Designing a nanobody against a bacterial DUF2750 protein

The target is a bacterial DUF2750 domain-containing protein, possibly just one domain of it. The site combines a helical patch with neighboring strands and loops, placing hydrophobic side chains among charged ones.

Target sequence: MGQSSAQYHQFFIEIKKSEKIWTLRDEGGFPSPISVSGNRVMPFWSSKRRVQSIIKNVNTYSLFKSYEISYQDFIDRWLPGLKNDHFLVGINWTGSKVTGYDLEPEEVLKHLNNLIF

Starting nanobody sequence: QVQLVETGGGLVQPGGSLRLSCTASGFVFEFYNMNWVRQAPGKGLEWLSGIFGFDDEISYADSVKGRFTISRDNAKNTLYLQMNSLQPDDTAVYFCARSRFGGFGRNISNFDYWGQGTQVTVSS

The two are predicted to dock like this:
């Protein structure tokens, strides 16, 4: 749980700086597990290294490939589409259980707009 | 509520052409890769063609390459299949199918929503 809070904070800093976001997929699609609240969640990571760690260390994802998204596409296409299809955004999920914070797409955008650099 | 509705099937002579349409609703159409699949009488499902939602990448089964053209109009939420040089063995029910979110490739077990199908009959 403490690692999830640190990973949460780093997500916003890193994607703003690098202007890239990563997820993972196989031929069957992007992962979208159901949260405890019943919402479909699509996970994103703020670095390729984080995604590669998930692929390496978590058997469920071992056959997935990393998938890079530009910051502009994330803001203009992904967040609006995820909102309209009622997905939550998983933020830098980590650990053997692949867990972390989940936000509404609008909350992600609000957080990015409030960051000071 | 995801819906896919195929139209444009019918009876056509060998060598003829038909254009199928699939109207989509209940989801962000451009987000999903879309596919055409057919089932000839007494046979299994055969994937024909797919088109990506983000990158417009297109692929075809060898059996239809050069004769069939897939396209999409994201503003109209519509998928198309132009079928030319039709032969009797193209007789089948033709389905529009949506890939799972982010899914790609021709594995039909990864298609999560299907239309009801439209009959195409190629006969003299």
């Amino acid at each position: 749980m403490g690692q999830s809070s640190a990973q949460y904070h780093q997500f916003f800093i890193e994607i703003k700086k690098s202007e890239k976001i990563w997820t993972l997929r196989d031929e069957g699609g992007f992962p979208s597990p159901i949260s405890v609240s019943g919402n479909r969640v699509m996970p994103f990571w703020s670095s390729k290294r984080r995604v590669q760690s998930i692929i390496k260390n978590v058997n469920t994802y071992s056959l997935f490939k990393s998938y890079e998204i530009s910051y502009q596409d994330f803001i203009d296409r992904w967040l609006p589409g995820l909102k309209n299809d009622h997905f939550l955004v998983g933020i830098n999920w980590t650990g053997s259980k692949v867990t972390g914070y989940d936000l509404e797409p609008e909350e992600v955008l609000k957080h990015l707009n409030n960051l000071i650099f | 509520q995801v819906q896919l509705v195929e139209t444009g099937g019918g009876l056509v002579q060998p060598g003829g052409s038909l254009r199928l349409s699939c109207t989509a609703s209940g989801f962000v159409f451009e987000f999903y890769n879309m596919n055409w699949v057919r089932q000839a009488p007494g046979k299994g499902l055969e994937w024909l063609s797919g088109i990506f939602g983000f990158d417009d990448e297109i692929s075809y089964a060898d059996s239809v390459k050069g004769r069939f053209t897939i396209s999409r109009d994201n503003a109209k939420n519509t998928l198309y299949l132009q079928m030319n040089s039709l032969q009797p063995d193209d007789t089948a029910v033709y389905f529009c199918a949506r890939s799972r979110f982010g899914g790609f490739g021709r594995n039909i077990s990864n298609f999560d929503y299907w239309g009801q199908g439209t009959q195409v009959t190629v006969s003299s």

Every structure and binding outcome described here is computed rather than measured. Numbering is sequential along each chain and follows no antibody scheme. All substitutions are in the binder, and each trial is built on and compared with the best design so far, the current lead.

At the start, all three binding loops take part. In CDR1, E30 forms a salt bridge with target R77, F31 rests on target W78 and L82, and Y32 hydrogen-bonds to target D85. In CDR2, F54 lies against target R77 and W78. In CDR3, F101 nestles among target M42, W78, L82 and F87, while F104 meets target D26.

What does Y32F+R100A do to the starting design? It ranks lower. Phenylalanine keeps the ring of Y32 but lacks the hydroxyl that can bond to target D85, whereas R100, in CDR3, has no stable contact to lose. The variant cannot be placed reliably on the target. The missing hydroxyl is a plausible cause, though the two substitutions are not separated.

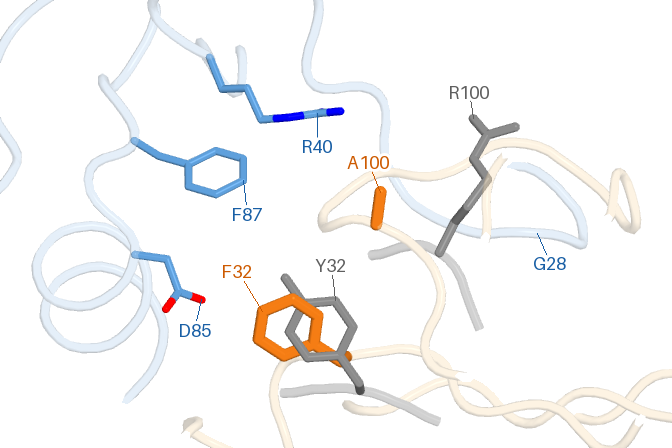
Y32F+R100A near target G28, R40, D85 and F87, with old side chains in gray, new ones in orange and target residues in blue. These views use one predicted model apiece and draw its polar contacts as dashes; the description keeps to bonds found in a majority of the models.

How does F27Y+F101M+F104H fare? The calculation disfavors it. Methionine is hydrophobic, but its flexible chain may fill the patch around target M42 and W78 less well than the F101 ring. Histidine makes the residue beside target D26 more polar, and F27, in CDR1, has no lasting contact. No dependable complex emerges to show which change matters.

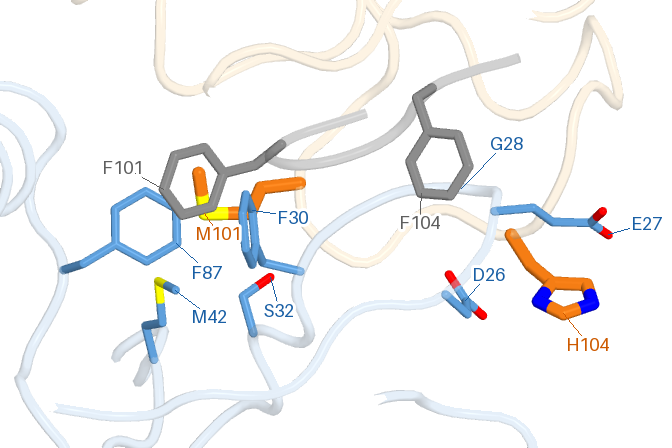
F101M+F104H with target D26, E27, G28, F30, S32, M42 and F87.

What is expected of V28D+G102S? The pair is expected to reduce affinity. Binder V28, in CDR1, only grazes target G81, N84 and D85, and binder G102, in CDR3, brushes target G29 and F30. The new contacts are uncertain, but aspartate could be repelled by target D85, and serine could crowd a close approach that glycine allows.

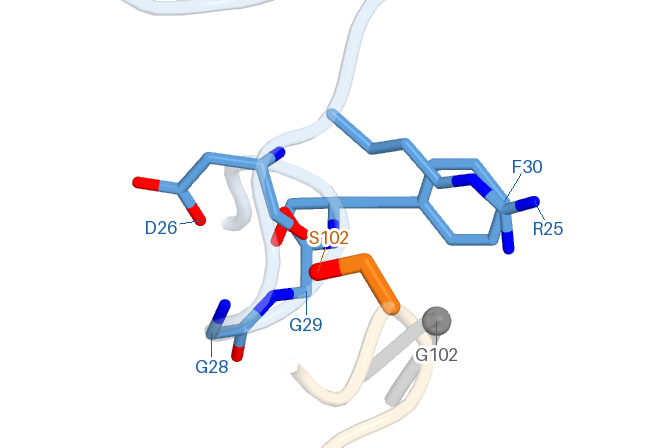
G102S overlaid on the earlier design's pose, with target R25, D26, G28, G29 and F30.

Where does F31L+F101Y rank? It falls below the current lead. Both original rings lean on target W78 and L82. Leucine shrinks one side chain, while tyrosine adds to the other a hydroxyl that is costly to bury without a partner. Either could disturb the packing, although the model settles on no clear arrangement.

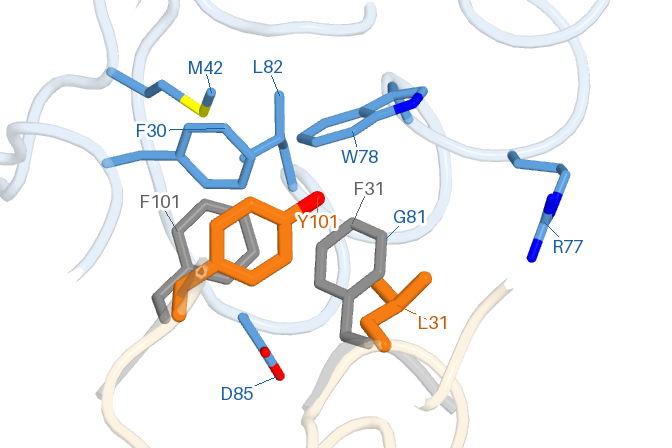
F31L+F101Y overlaid on the earlier pose, with target F30, M42, R77, W78, G81, L82 and D85.

What follows from R100S+F104R? These substitutions are predicted to be harmful. In effect they move a positive charge along CDR3, from a position with no regular partner to one beside target D26. A salt bridge might seem likely, but no trustworthy pose supports one. A nearby opposite charge does not necessarily repay the loss of a hydrophobic side chain.

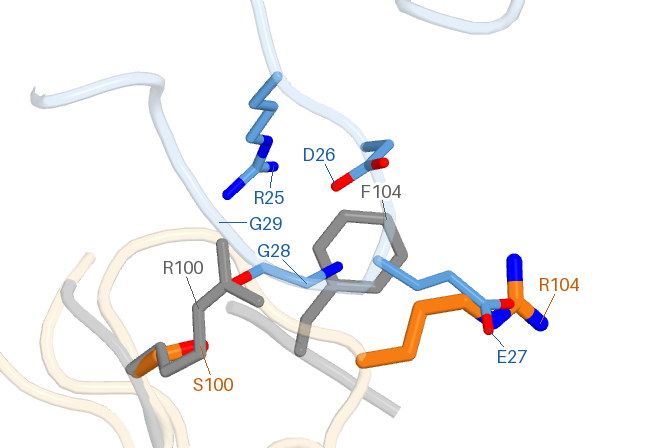
R100S+F104R overlaid on the earlier pose, with target R25, D26, E27, G28 and G29.

How does the calculation treat F31L+G102N? It disfavors the pair. Leucine again replaces the ring on target W78 and L82, and asparagine adds a polar side chain next to target G29 and F30. The binding geometry is unresolved. Since F31L has a companion both times, its own effect remains unknown.

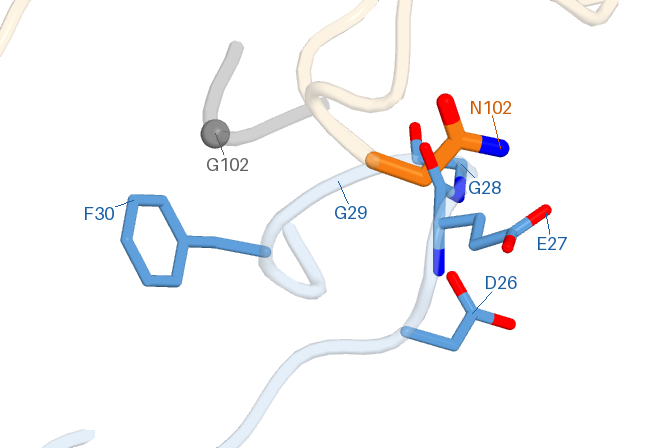
G102N overlaid on the earlier pose, with target D26, E27, G28, G29 and F30.

What happens with F54E+F101M? Affinity is expected to drop. Glutamate could in principle pair with target R77, but it gives up the ring that covers both R77 and W78. Methionine removes another ring from target W78. The variant has no convincing placement, perhaps because too much packing is lost.

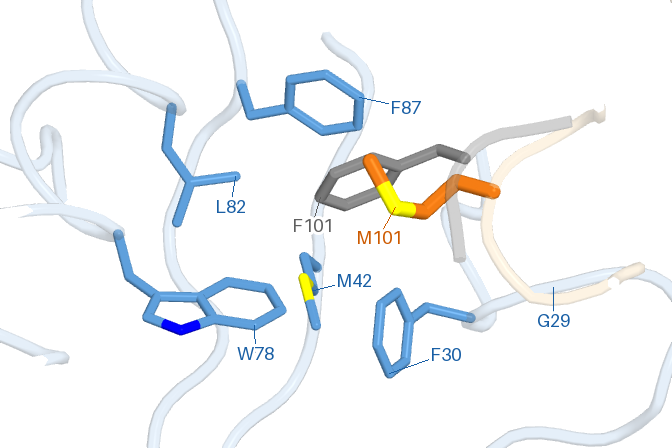
F101M overlaid on the earlier pose, with target G29, F30, M42, W78, L82 and F87.

How does F31S+G102W compare with the current lead? It ranks lower. Serine offers little hydrophobic surface to target W78 and L82, and tryptophan puts the largest side chain where glycine skirts the target loop. Lost packing and crowding are both reasonable inferences, but the modelled complex is too uncertain to confirm either.

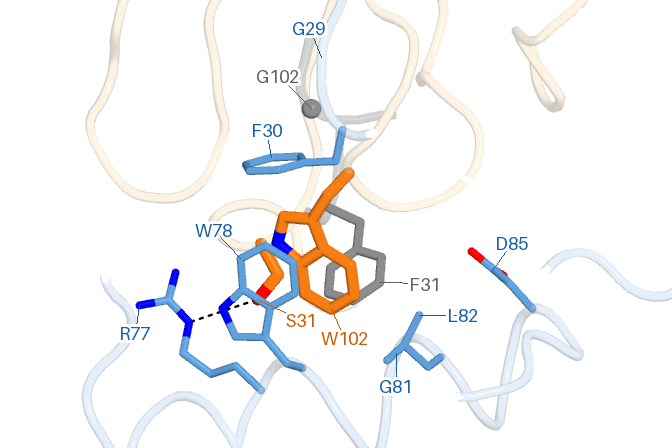
F31S+G102W with target G29, F30, R77, W78, G81, L82 and D85.

What is the effect of Y32R+G53Y+R100N? The combination is predicted to be harmful. It replaces the tyrosine bonded to target D85, adds bulk in CDR2 where G53 lightly touches target R77, and removes the charge of the unengaged R100. Arginine might suit an aspartate in principle, yet no reliable new contacts appear. The starting design remains the current lead.

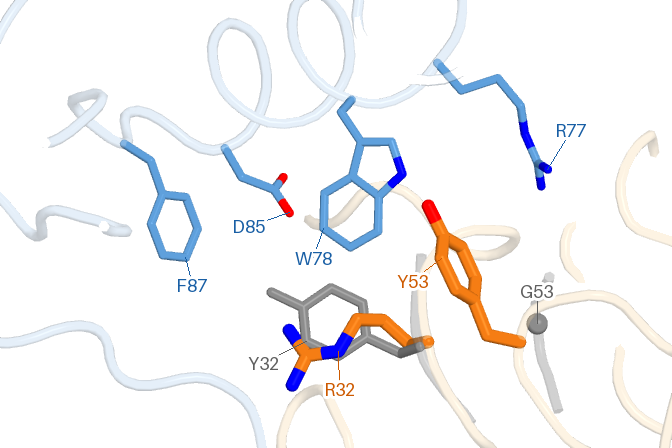
Y32R+G53Y overlaid on the earlier pose, with target R77, W78, D85 and F87.

How does F31I+R100I+R106K fare? It is favored by the calculation and becomes the current lead, with all three substitutions carried forward. I31 rests against target R77 instead of W78 and L82, so a ring is not essential there. I100 gains a contact with target R40, while K106, in CDR3, stays unengaged like the arginine before it. An arginine's hydrocarbon stem offers a surface for isoleucine, and removing a positive charge near target R40 may also help, though no single substitution can be credited.

In this design, binder G102 and F104 make backbone hydrogen bonds with the backbones of target F30 and G28, respectively, and binder D55 forms a salt bridge with target R25.

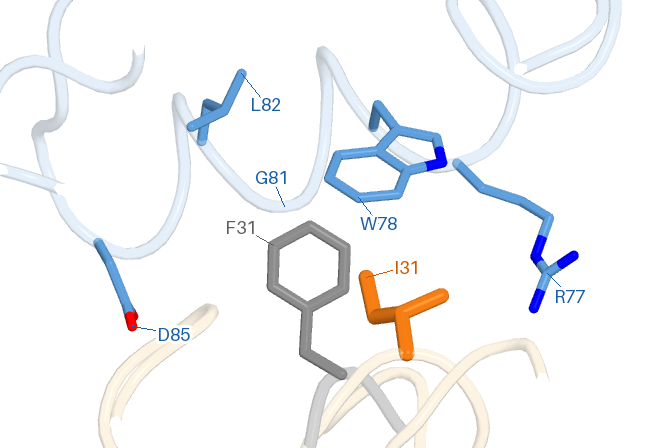
F31I with target R77, W78, G81, L82 and D85.

What does I100D+G102Q do? It is expected to reduce affinity sharply. Aspartate replaces the hydrophobic contact on target R40, and despite the complementary charge, no credible pose results. Glutamine replaces the glycine bonded to target F30. A backbone bond can still depend on residue identity, because glycine permits conformations and close approaches that other residues resist.

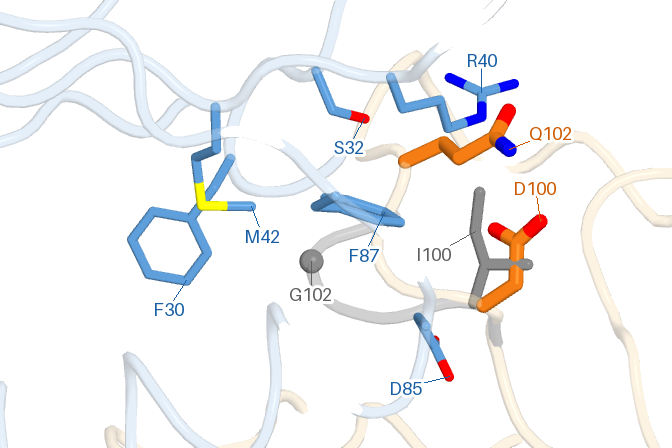
I100D+G102Q overlaid on the earlier pose, with target F30, S32, R40, M42, D85 and F87.

Where does D55W+I100R+F104S rank? It lands far below the current lead. Tryptophan cannot keep the CDR2 salt bridge to target R25, arginine returns a positive charge near target R40, and serine strips away the ring lying on target G28. Any of these could contribute, and the variant's own contacts cannot be established.

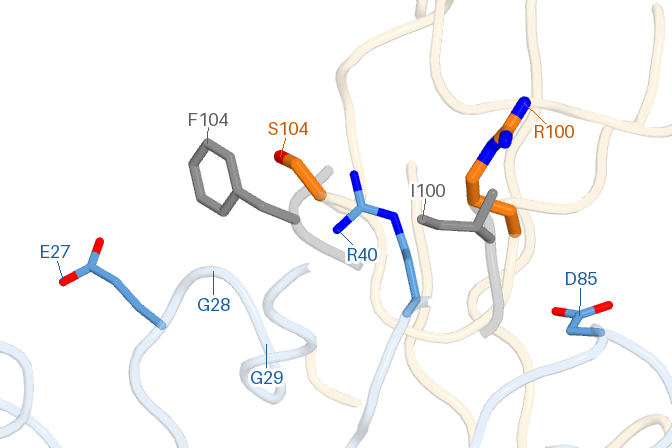
I100R+F104S with target E27, G28, G29, R40 and D85.

What is predicted for Y32T+F104Y? The calculation strongly disfavors it. Binder Y32 now hydrogen-bonds to target N84 and D85 and also presses against D85, a reach that threonine probably cannot match. Tyrosine at 104 adds a hydroxyl to the ring beside target G28. Without a secure pose, that smaller change cannot be assumed harmless.

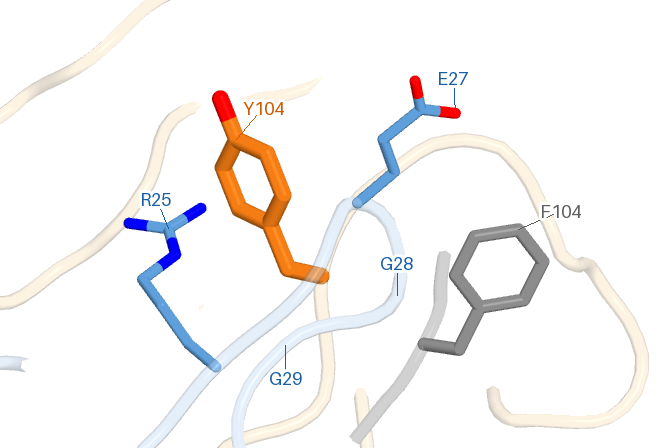
F104Y with target R25, E27, G28 and G29.

What comes of Y32H+G105I? It is predicted to be very harmful. Histidine is aromatic and can form hydrogen bonds, but it is shorter than tyrosine and may miss target N84 and D85. Binder G105 has no persistent contact, so isoleucine there might act through the shape of CDR3. The prediction leaves the binder's position in doubt.

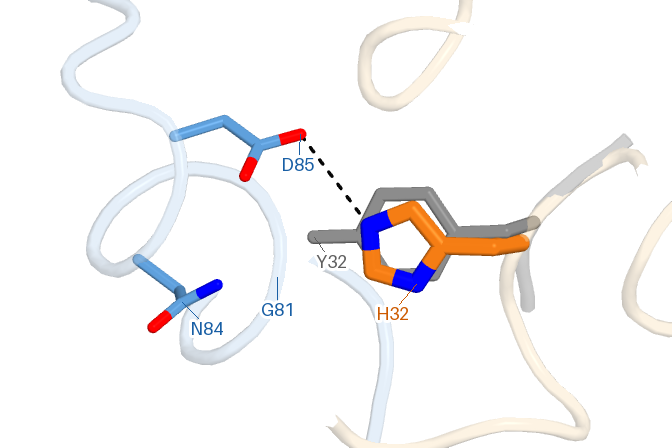
Y32H with target G81, N84 and D85.

How does F101L+F104D compare? It ranks much lower. In the current lead, F101 touches target M42, W78, G81, L82, D85 and F87, and its backbone bonds to D85. Leucine probably covers that broad patch less fully. Aspartate at 104 brings negative charge toward target D26 and E27, beside the G28 contact. No well-defined complex distinguishes these explanations.

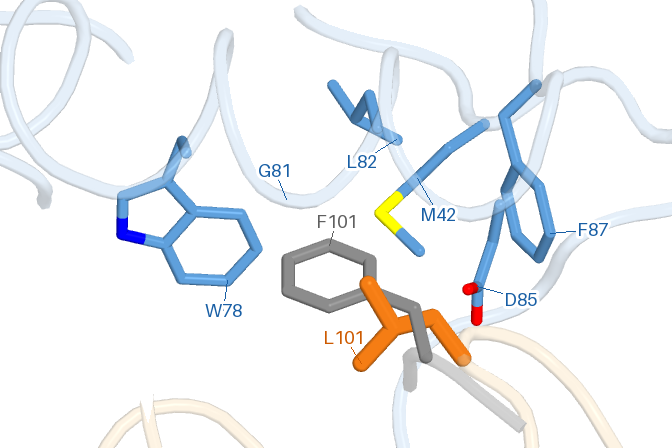
F101L overlaid on the earlier pose, with target M42, W78, G81, L82, D85 and F87.

What happens with F104L+F111L? The pair is expected to enhance affinity greatly, and both substitutions enter the current lead. L104 keeps the backbone bond and packing with target G28, while CDR3 position 111 has no consistent target contact before or after. The gains appear elsewhere: binder D55 now lies against target Y67, and binder K106 forms a salt bridge with target E27. The smaller hydrophobic residues may let the loop settle differently, but the local contacts alone do not explain so large a change.

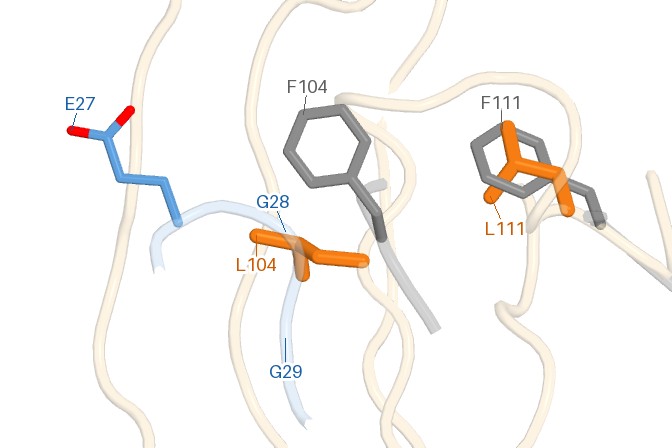
F104L+F111L with target E27, G28 and G29.

What is the effect of E30D+G53A? It is predicted to be helpful, and both substitutions are kept. D30 retains the salt bridge with target R77 and adds a backbone hydrogen bond to it, perhaps because the shorter acid draws CDR1 closer. Neither glycine nor alanine at 53 holds a target contact here. Alanine might stiffen CDR2, but its share is unknown.

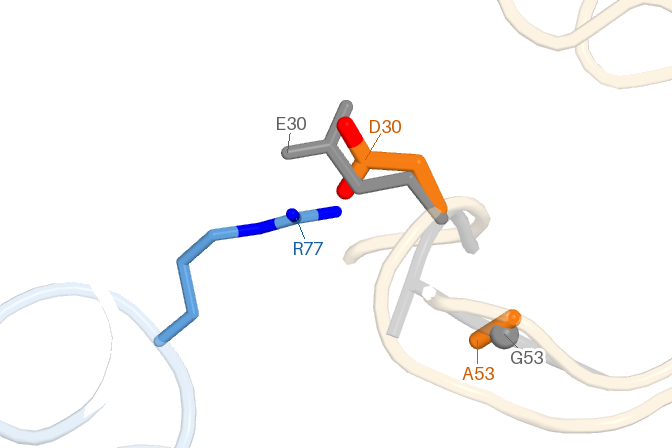
E30D+G53A with target R77.

This last design is the best overall and ranks far higher than the start. It carries E30D+F31I+G53A+R100I+F104L+R106K+F111L, and its interface is predicted with confidence.

Final nanobody sequence: QVQLVETGGGLVQPGGSLRLSCTASGFVFDIYNMNWVRQAPGKGLEWLSGIFAFDDEISYADSVKGRFTISRDNAKNTLYLQMNSLQPDDTAVYFCARSIFGGLGKNISNLDYWGQGTQVTVSS

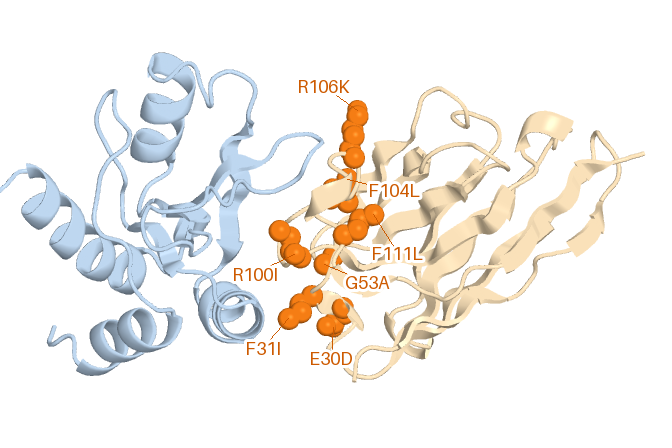
The whole final complex, with the target in pale blue, the binder in pale orange and side chains that differ from the start as orange spheres.

For this target, the predictions favor an aromatic center: binder F101 against target M42, W78, G81, L82 and D85, and binder F54 against target R77 and W78. Binder F52 adds packing on target R25, G29 and F30. They also favor tyrosine at 32 to reach target N84 and D85, and glycine at 102 for the backbone pairing with target F30. Around these, the preferred combinations use aliphatic side chains, with I31 on target R77, I100 on target R40 and F87, and L104 on target G28.

Complementary charges complete the modelled interface, pairing binder D30, D55, R98 and K106 with target R77, R25, D85 and E27, respectively. Binder D112 remains close to the like-charged target D85, a possible liability that no trial tests. The predictions argue against replacing Y32, F101 or G102, and against polar or charged residues at 100 and 104. Because every trial changes several residues, these preferences describe combinations more firmly than any single substitution.